Scientist: What is the target, and where does the binder sit on it?

Colleague: It is a UPF0033 domain-containing protein from Cyanobacteriota. The modelled site spans a helix, glutamate-rich strands and a loop near the N-terminus. The structures are computed, and every effect on binding comes from a calculation rather than a measurement.

Scientist: The target sequence is: MSDSPLSEHNYNNNQPFIADAHLDLRGTPCPINFVRTKLKLEQMPPNSLLEVWLDPGEPVEQVPDSLVMEGYQLESIEERQEFFSLLIRRPTSLSIMER

The starting antibody Fv is: VH: QVQLVQSGAEVKKPGSSVKVSCKASGYNIRLYAYHWVRQAPGQGLEWIGVIQVFFDKTAYNQKFKGRATITADKSTSTAYMELSSLRSEDTAVYYCARGEGVELSGGGGFDVWGQGTLVTVSS VL: QIQLTQSPSSLSASVGDRVTITCSASSSVNYMYWYQQKPGKAPKAWIYKTSNLESGVPSRFSGSGSGTDYTLTISSLQPEDFATYYCQQGEGDDYTFGGGTKVEIK

Co-folded model of the target and the binder:
Amino acid sequence: MSDSPLSEHNYNNNQPFIADAHLDLRGTPCPINFVRTKLKLEQMPPNSLLEVWLDPGEPVEQVPDSLVMEGYQLESIEERQEFFSLLIRRPTSLSIMER
Amino acid sequence: QVQLVQSGAEVKKPGSSVKVSCKASGYNIRLYAYHWVRQAPGQGLEWIGVIQVFFDKTAYNQKFKGRATITADKSTSTAYMELSSLRSEDTAVYYCARGEGVELSGGGGFDVWGQGTLVTVSS
Amino acid sequence: QIQLTQSPSSLSASVGDRVTITCSASSSVNYMYWYQQKPGKAPKAWIYKTSNLESGVPSRFSGSGSGTDYTLTISSLQPEDFATYYCQQGEGDDYTFGGGTKVEIK
Repeated sequence: MSDSPLSEHNYNNNQPFIADAHLDLRGTPCPINFVRTKLKLEQMPPNSLLEVWLDPGEPVEQVPDSLVMEGYQLESIEERQEFFSLLIRRPTSLSIMER
Repeated sequence: QVQLVQSGAEVKKPGSSVKVSCKASGYNIRLYAYHWVRQAPGQGLEWIGVIQVFFDKTAYNQKFKGRATITADKSTSTAYMELSSLRSEDTAVYYCARGEGVELSGGGGFDVWGQGTLVTVSS
Repeated sequence: QIQLTQSPSSLSASVGDRVTITCSASSSVNYMYWYQQKPGKAPKAWIYKTSNLESGVPSRFSGSGSGTDYTLTISSLQPEDFATYYCQQGEGDDYTFGGGTKVEIK
């Protein structure tokens, strides 16, 4: 019953990375989409994988860079028909740094 | 519209180098992987390598490692492939092609292709 | 490198015929990609991730398969389908193409 690939994740992808959580941020503008992504990642176990859906344009062009600047590891950015899918790994520890 | 426009045909002597350009338009170059593929006359397709601008990552077909160098210029949205120590066997049409995104571990296919650049190597 | 063997290397068929092209991988792959190339032109993306038709590809085309064995099928061949078709796999930084299948209209 807890088989993650079929019950919790998008099955149209046979990739070795299966997301542990999903966050649909289509329709959410910058910087709110970035803040929500960070908050979700902070609630997740270390080393877990989050899938985020973002609109084309400003969201997909800015959120990935902002996440990398904050020390998160992006695994992929994939174009779907009308949006982009990001896979982000929560680091084993988040550093507290001046910005 | 999404386009990849390549530099013009080149005639080179053995032992020289060639640098082919591929200008991307209609999208953000940093969101996609850019591949180079060649096709010798009457032959099939052969992958040379890839650059993923977002990750600042390159990978090469082992056959071309040491001779091929793939780079990109974000300010001009242009990818480049340079092949050194040219031989007659390097005569081919060279294509740039892009994938549908970036993947740190690599993989996938190519959704948009450039028009090709004929490189002829002859003495 | 995962090697791809396409079969047949060439074929001649009549308008309206059902055409099947196979692509066999030397080891299991997650997806197969297909390209159409007409003489003197760049390849065009045709089928991605095994079975998804690219935009503008006629519905008479289909792709299927898994593991090591993949196919491209044209249910009713049309004159504009004359071309060479290539399969391709990309697993990690290993990208390889099949040898191509030339489809000629009889």

H: and L: mark its heavy and light chains, each numbered sequentially, and target residues have no prefix. Each step is compared with the template, the best design so far. What does H:Val102→Ala do?

Colleague: Predicted affinity falls sharply. In CDR-H3, H:Val102 forms a backbone-to-backbone hydrogen bond with Ile77 and rests against that residue. Alanine could make the same bond, so the missing side-chain bulk is the likely problem, though the variant has no reliable pose.

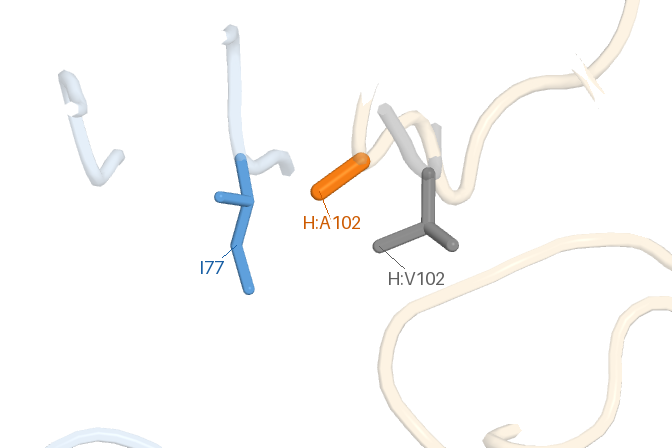
H:Val102→Ala beside Ile77, with the old side chain gray, the new one orange and target residues blue. These views use one predicted model apiece and draw its polar contacts as dashes; the discussion ignores those that don't recur across predictions.

Scientist: And H:Phe54→Leu, in CDR-H2?

Colleague: It is predicted to bind far worse. The ring lies against Pro64, Val68, Leu74 and Ile77, a nonpolar patch between helix and strand. The variant cannot be placed with confidence, but leucine is plausibly too small to span that patch.

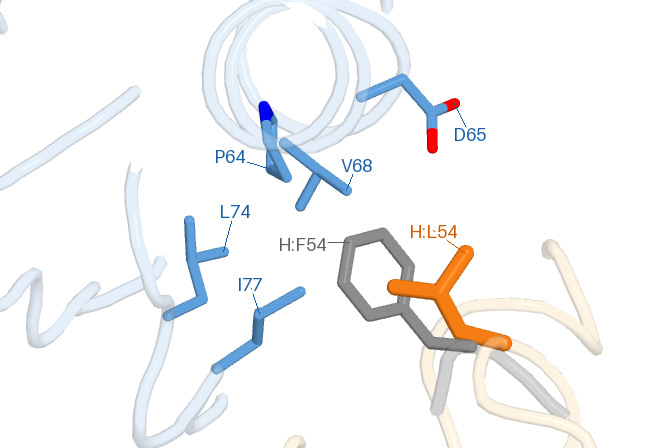
H:Phe54→Leu laid onto the template's pose, among Pro64, Val68, Leu74 and Ile77.

Scientist: What about H:Tyr32→His/H:Phe55→Tyr?

Colleague: A large predicted loss. In CDR-H1, H:Tyr32 hydrogen-bonds to Glu79 and leans on it and Phe84, while H:Phe55 in CDR-H2 covers Leu74. No dependable pose emerges, and this step cannot separate the two substitutions.

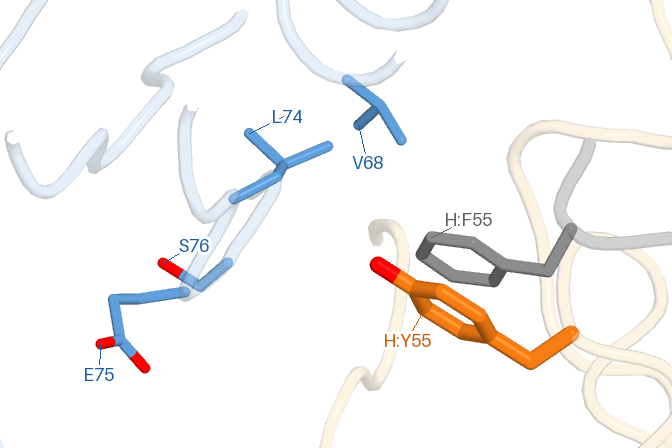
H:Phe55→Tyr near Val68, Leu74, Glu75 and Ser76.

Scientist: How does H:Gly101→Val/H:Val102→His fare?

Colleague: It is predicted to bind worse. The pose shifts, with H:Val101 taking over the backbone bond to Ile77, which glycine only grazes, and H:His102 lying against Ser76. The backbone bonds from H:Glu100 to Glu79 and H:Leu104 to Glu75 disappear, suggesting that the pair disturbs the alignment of CDR-H3 along the strand.

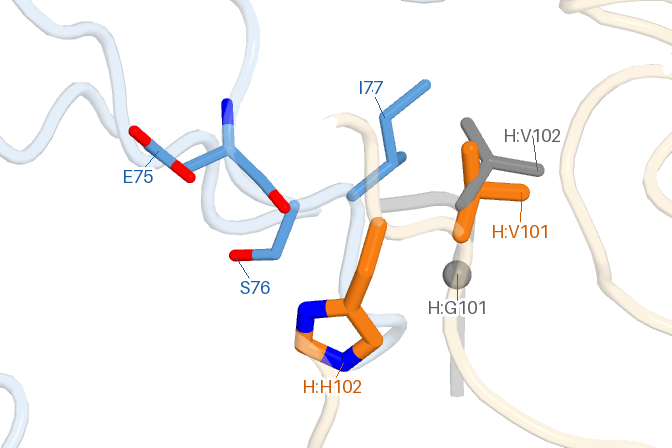
H:Gly101→Val/H:Val102→His near Glu75, Ser76 and Ile77, with the old binder laid onto the new pose.

Scientist: What happens with H:Ser105→Arg, further along CDR-H3?

Colleague: Predicted affinity rises, and this becomes the template. Serine only brushes Phe17, whereas arginine lies against it and hydrogen-bonds to the Gln15 backbone. Its length and polar tip seem to suit this loop. In CDR-L1, L:Asn30 also gains a bond to the Asn14 backbone, and L:Tyr31 meets Pro16.

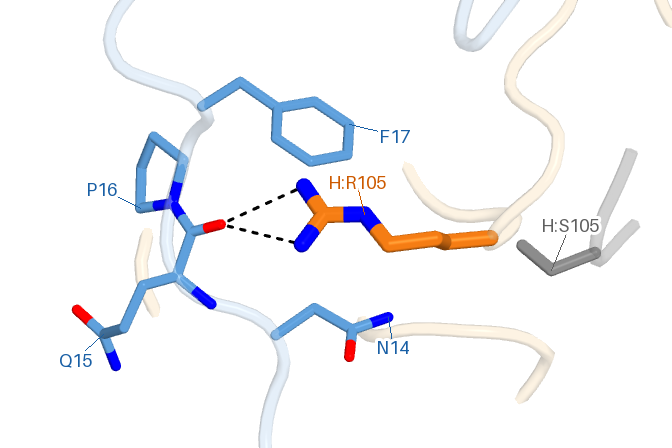
H:Ser105→Arg beside Asn14, Gln15, Pro16 and Phe17.

Scientist: And H:Arg105→Leu?

Colleague: That is predicted to bind far worse, so arginine stays. Leucine's side chain cannot hydrogen-bond to Gln15, and it may fit poorly beside a polar loop. Serine lacks that bond too, however, and without a trustworthy pose the size of the drop is unexplained.

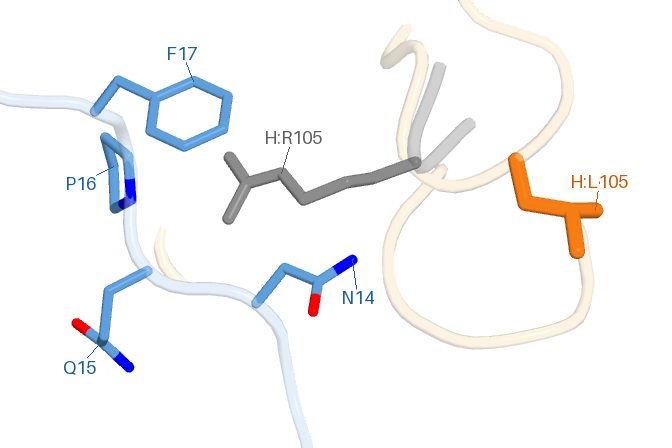
H:Arg105→Leu laid onto the template's pose, near Asn14, Gln15, Pro16 and Phe17.

Scientist: What does H:Val102→Leu give?

Colleague: A steep fall in predicted affinity. The variant has no credible pose to compare with valine's fit against Ile77. Since the smaller alanine also fares badly, shape probably matters, and valine's beta-branching favors the extended backbone used in strand pairing.

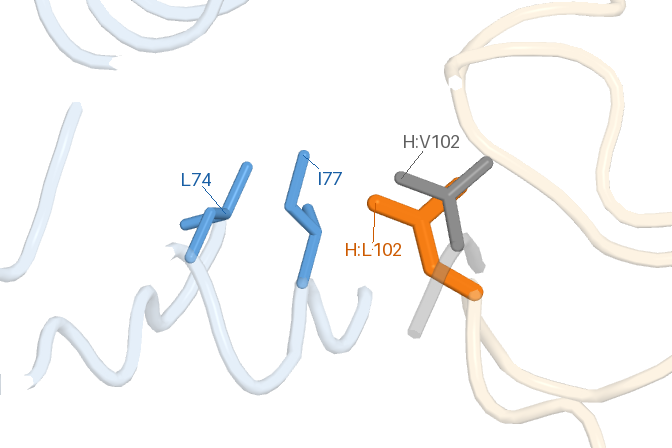
H:Val102→Leu beside Leu74 and Ile77.

Scientist: How about H:Leu104→Arg, in the same loop?

Colleague: It is predicted to bind better and is carried forward. Arginine keeps leucine's backbone bond and packing with Glu75, then adds a salt bridge to it, a hydrogen bond to the Leu74 backbone and contact with Gln73. A positive side chain apparently makes better use of this acidic neighbor. Elsewhere, H:Phe54 gains contact with Asp65, while H:Glu103 eases off Ser76.

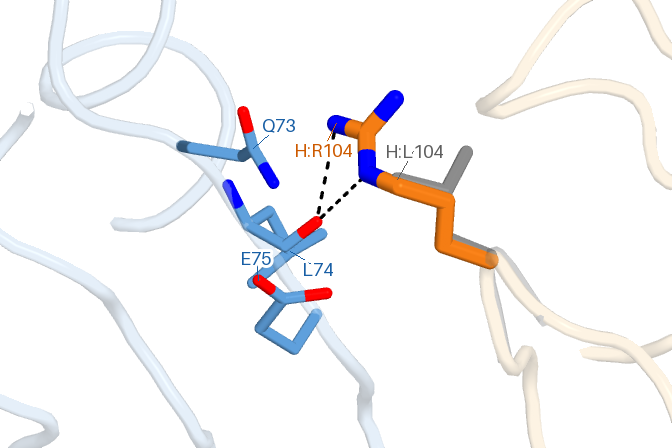
H:Leu104→Arg with Gln73, Leu74 and Glu75.

Scientist: What comes of H:Arg105→Ser/H:Asp111→Ile?

Colleague: Predicted affinity is about the same, so the template stands. Serine gives up arginine's contacts with Asn14, Gln15 and Phe17. At the base of CDR-H3, isoleucine makes no lasting target contact but removes a negative charge near Glu79. A cost and a benefit may be cancelling.

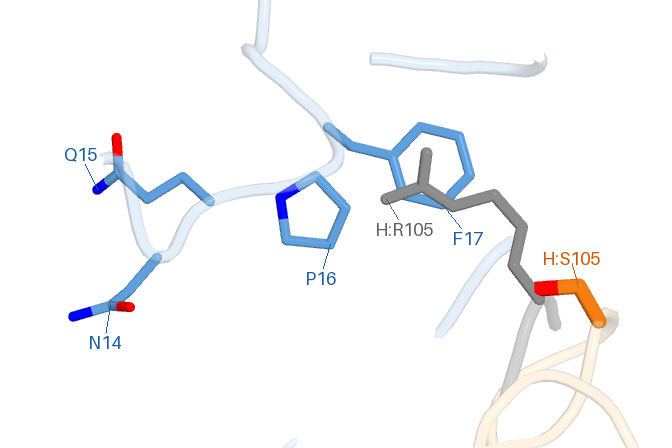
H:Arg105→Ser near Asn14, Gln15, Pro16 and Phe17.

Scientist: And H:Tyr32→Phe/H:Asp111→Ile?

Colleague: A predicted gain, and both substitutions join the template. Phenylalanine loses the hydrogen bond to Glu79 but still sits against Glu79 and Phe84, and H:Tyr27 now reaches Phe84 too. Removing the aspartate plausibly relieves repulsion with Glu79, though neither substitution appears alone, so the credit belongs to the pair.

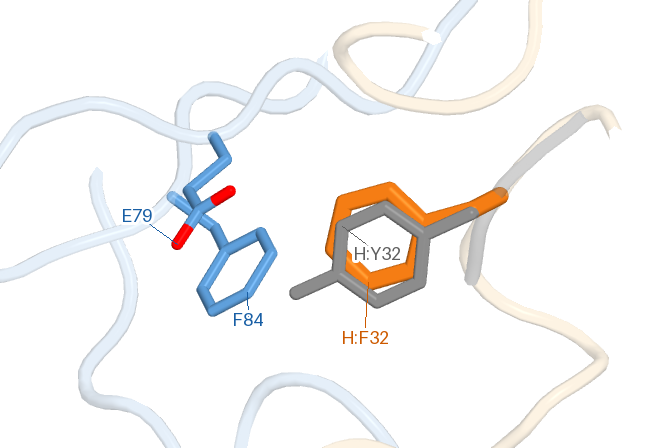
H:Tyr32→Phe beside Glu79 and Phe84.

Scientist: What about H:Glu100→Lys/H:Arg105→Ser?

Colleague: Predicted binding hardly changes, and neither is kept. Lysine preserves the backbone bond to Glu79 and removes a like charge near Glu78, but forms no salt bridge. Serine loses the Asn13 and Gln15 backbone bonds and the Phe17 contact. This may be another trade-off, although a shift in pose complicates that reading.

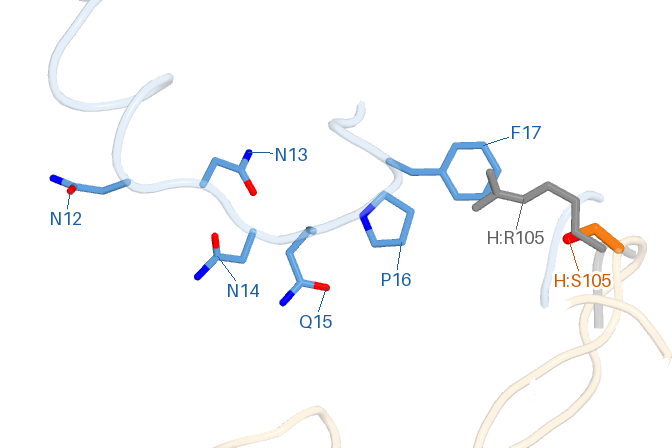
H:Arg105→Ser beside the target loop from Asn12 to Phe17.

Scientist: How does H:Phe55→Tyr/H:Glu103→Ser compare?

Colleague: It is predicted to bind about as well as the template, which stays. Tyrosine exchanges packing on Leu74 for hydrogen bonds to the Leu74 and Glu75 backbones, while either residue at H:103 only skims the target. Tyrosine's tolerance here hints that H:Tyr32→His drives the earlier predicted loss, though the backgrounds differ.

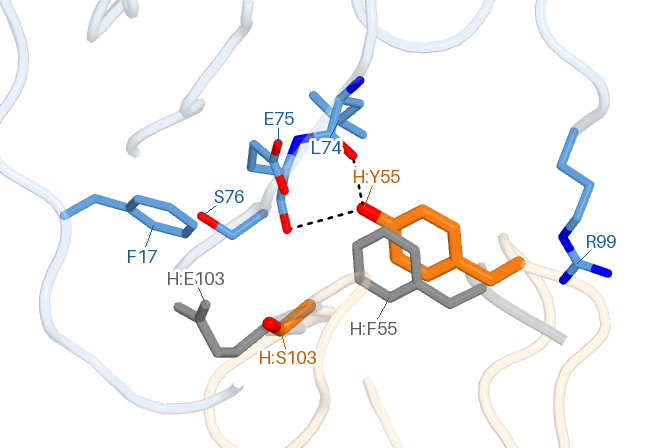
H:Phe55→Tyr/H:Glu103→Ser near Phe17, Leu74, Glu75 and Ser76.

Scientist: What does L:Glu91→His do in CDR-L3?

Colleague: Predicted affinity stays level, and glutamate is retained. Histidine keeps the contact with Asn14 and adds packing and a hydrogen bond with Asn12. Such a bond may do little more than replace one to water.

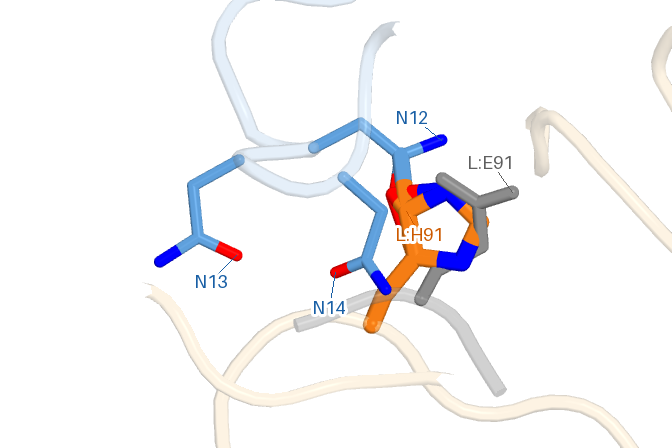
L:Glu91→His with Asn12, Asn13 and Asn14.

Scientist: And H:Tyr27→Ser, in CDR-H1?

Colleague: There is no appreciable predicted change, so the template holds. Serine loses the ring's contact with Phe84, which therefore looks dispensable, perhaps because H:Leu31 and H:Phe32 already cover that residue.

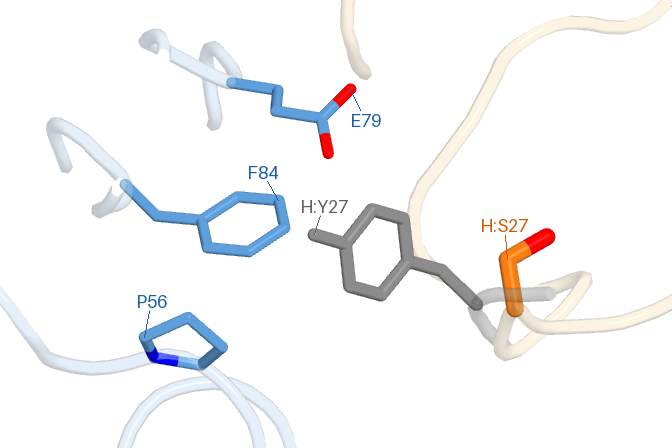
H:Tyr27→Ser near Pro56, Glu79 and Phe84.

Scientist: What follows from H:Phe32→Tyr/H:Glu103→Pro?

Colleague: Predicted affinity falls, and the pair is set aside. Tyrosine regains its bond to Glu79, and proline, like glutamate, scarcely meets the target. The pose shifts: H:Glu100 trades its backbone pairing with Glu79 for a different hydrogen bond, H:Gly101 bonds to Ile77, and H:Arg104 leaves Gln73. Proline may strain the loop, but its effect cannot be separated from tyrosine's.

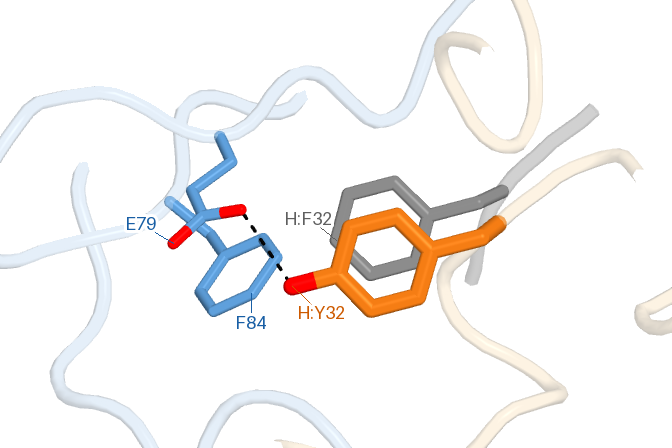
H:Phe32→Tyr beside Glu79 and Phe84.

Scientist: And H:Asn28→Thr/H:Val102→Asn?

Colleague: It is predicted to bind worse. In CDR-H1, threonine touches Glu61 just as asparagine does. H:Asn102 keeps the backbone bond to Ile77 but loses the packing, and H:Glu103 comes close to the like-charged Glu78. A polar side chain beside Ile77 is the likelier cause, though this pair does not isolate it.

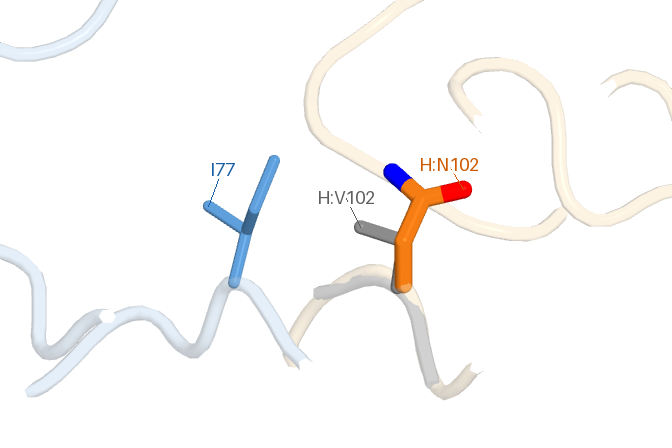
H:Val102→Asn beside Ile77.

Scientist: Which design ranks highest overall?

Colleague: The template carrying H:Tyr32→Phe/H:Leu104→Arg/H:Ser105→Arg/H:Asp111→Ile. It is predicted to bind far better than the start, and its interface is modelled with confidence. Its sequence is: VH: QVQLVQSGAEVKKPGSSVKVSCKASGYNIRLFAYHWVRQAPGQGLEWIGVIQVFFDKTAYNQKFKGRATITADKSTSTAYMELSSLRSEDTAVYYCARGEGVERRGGGGFIVWGQGTLVTVSS VL: QIQLTQSPSSLSASVGDRVTITCSASSSVNYMYWYQQKPGKAPKAWIYKTSNLESGVPSRFSGSGSGTDYTLTISSLQPEDFATYYCQQGEGDDYTFGGGTKVEIK

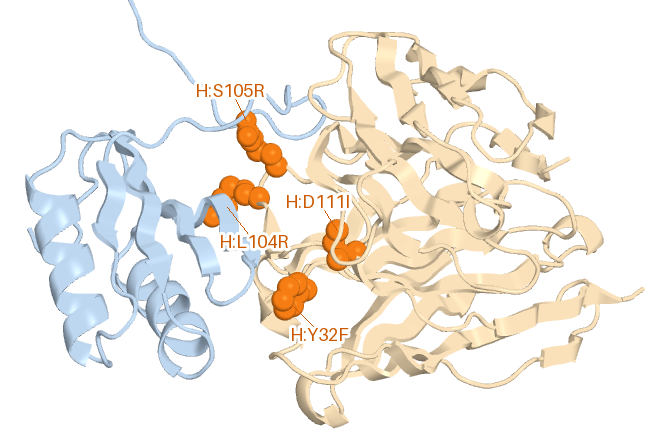
The whole final complex, with the target pale blue, the binder pale orange and side chains that differ from the start as orange spheres.

Scientist: So what does this target want from a binder?

Colleague: The predictions favor a CDR-H3 that runs along the target's strand, with the backbones of H:100, H:102 and H:104 bonded to Glu79, Ile77 and Glu75. They favor closely fitting nonpolar side chains beside it: valine at H:102 against Ile77, and phenylalanine at H:54 across the patch between helix and strand.

Around that core, they favor arginine at H:104 for Glu75, and at H:105 for Phe17 and the neighboring loop backbone. Phenylalanine at H:32 and an uncharged H:111 are favored as a pair. The best design also meets the acidic surface with salt bridges from H:Arg30 to Asp65, H:Arg98 to Glu79 and L:Lys49 to Glu78, although no step varies them. H:27, H:55, H:103 and L:91 appear more tolerant, and extra hydrogen bonds there bring no clear predicted gain.

The predictions argue against a smaller, larger or polar residue at H:102, against leucine at H:54 or H:105, and, less certainly, against histidine at H:32 or a negative charge at H:111. They also disfavor combinations that break the backbone pairing between CDR-H3 and the strand.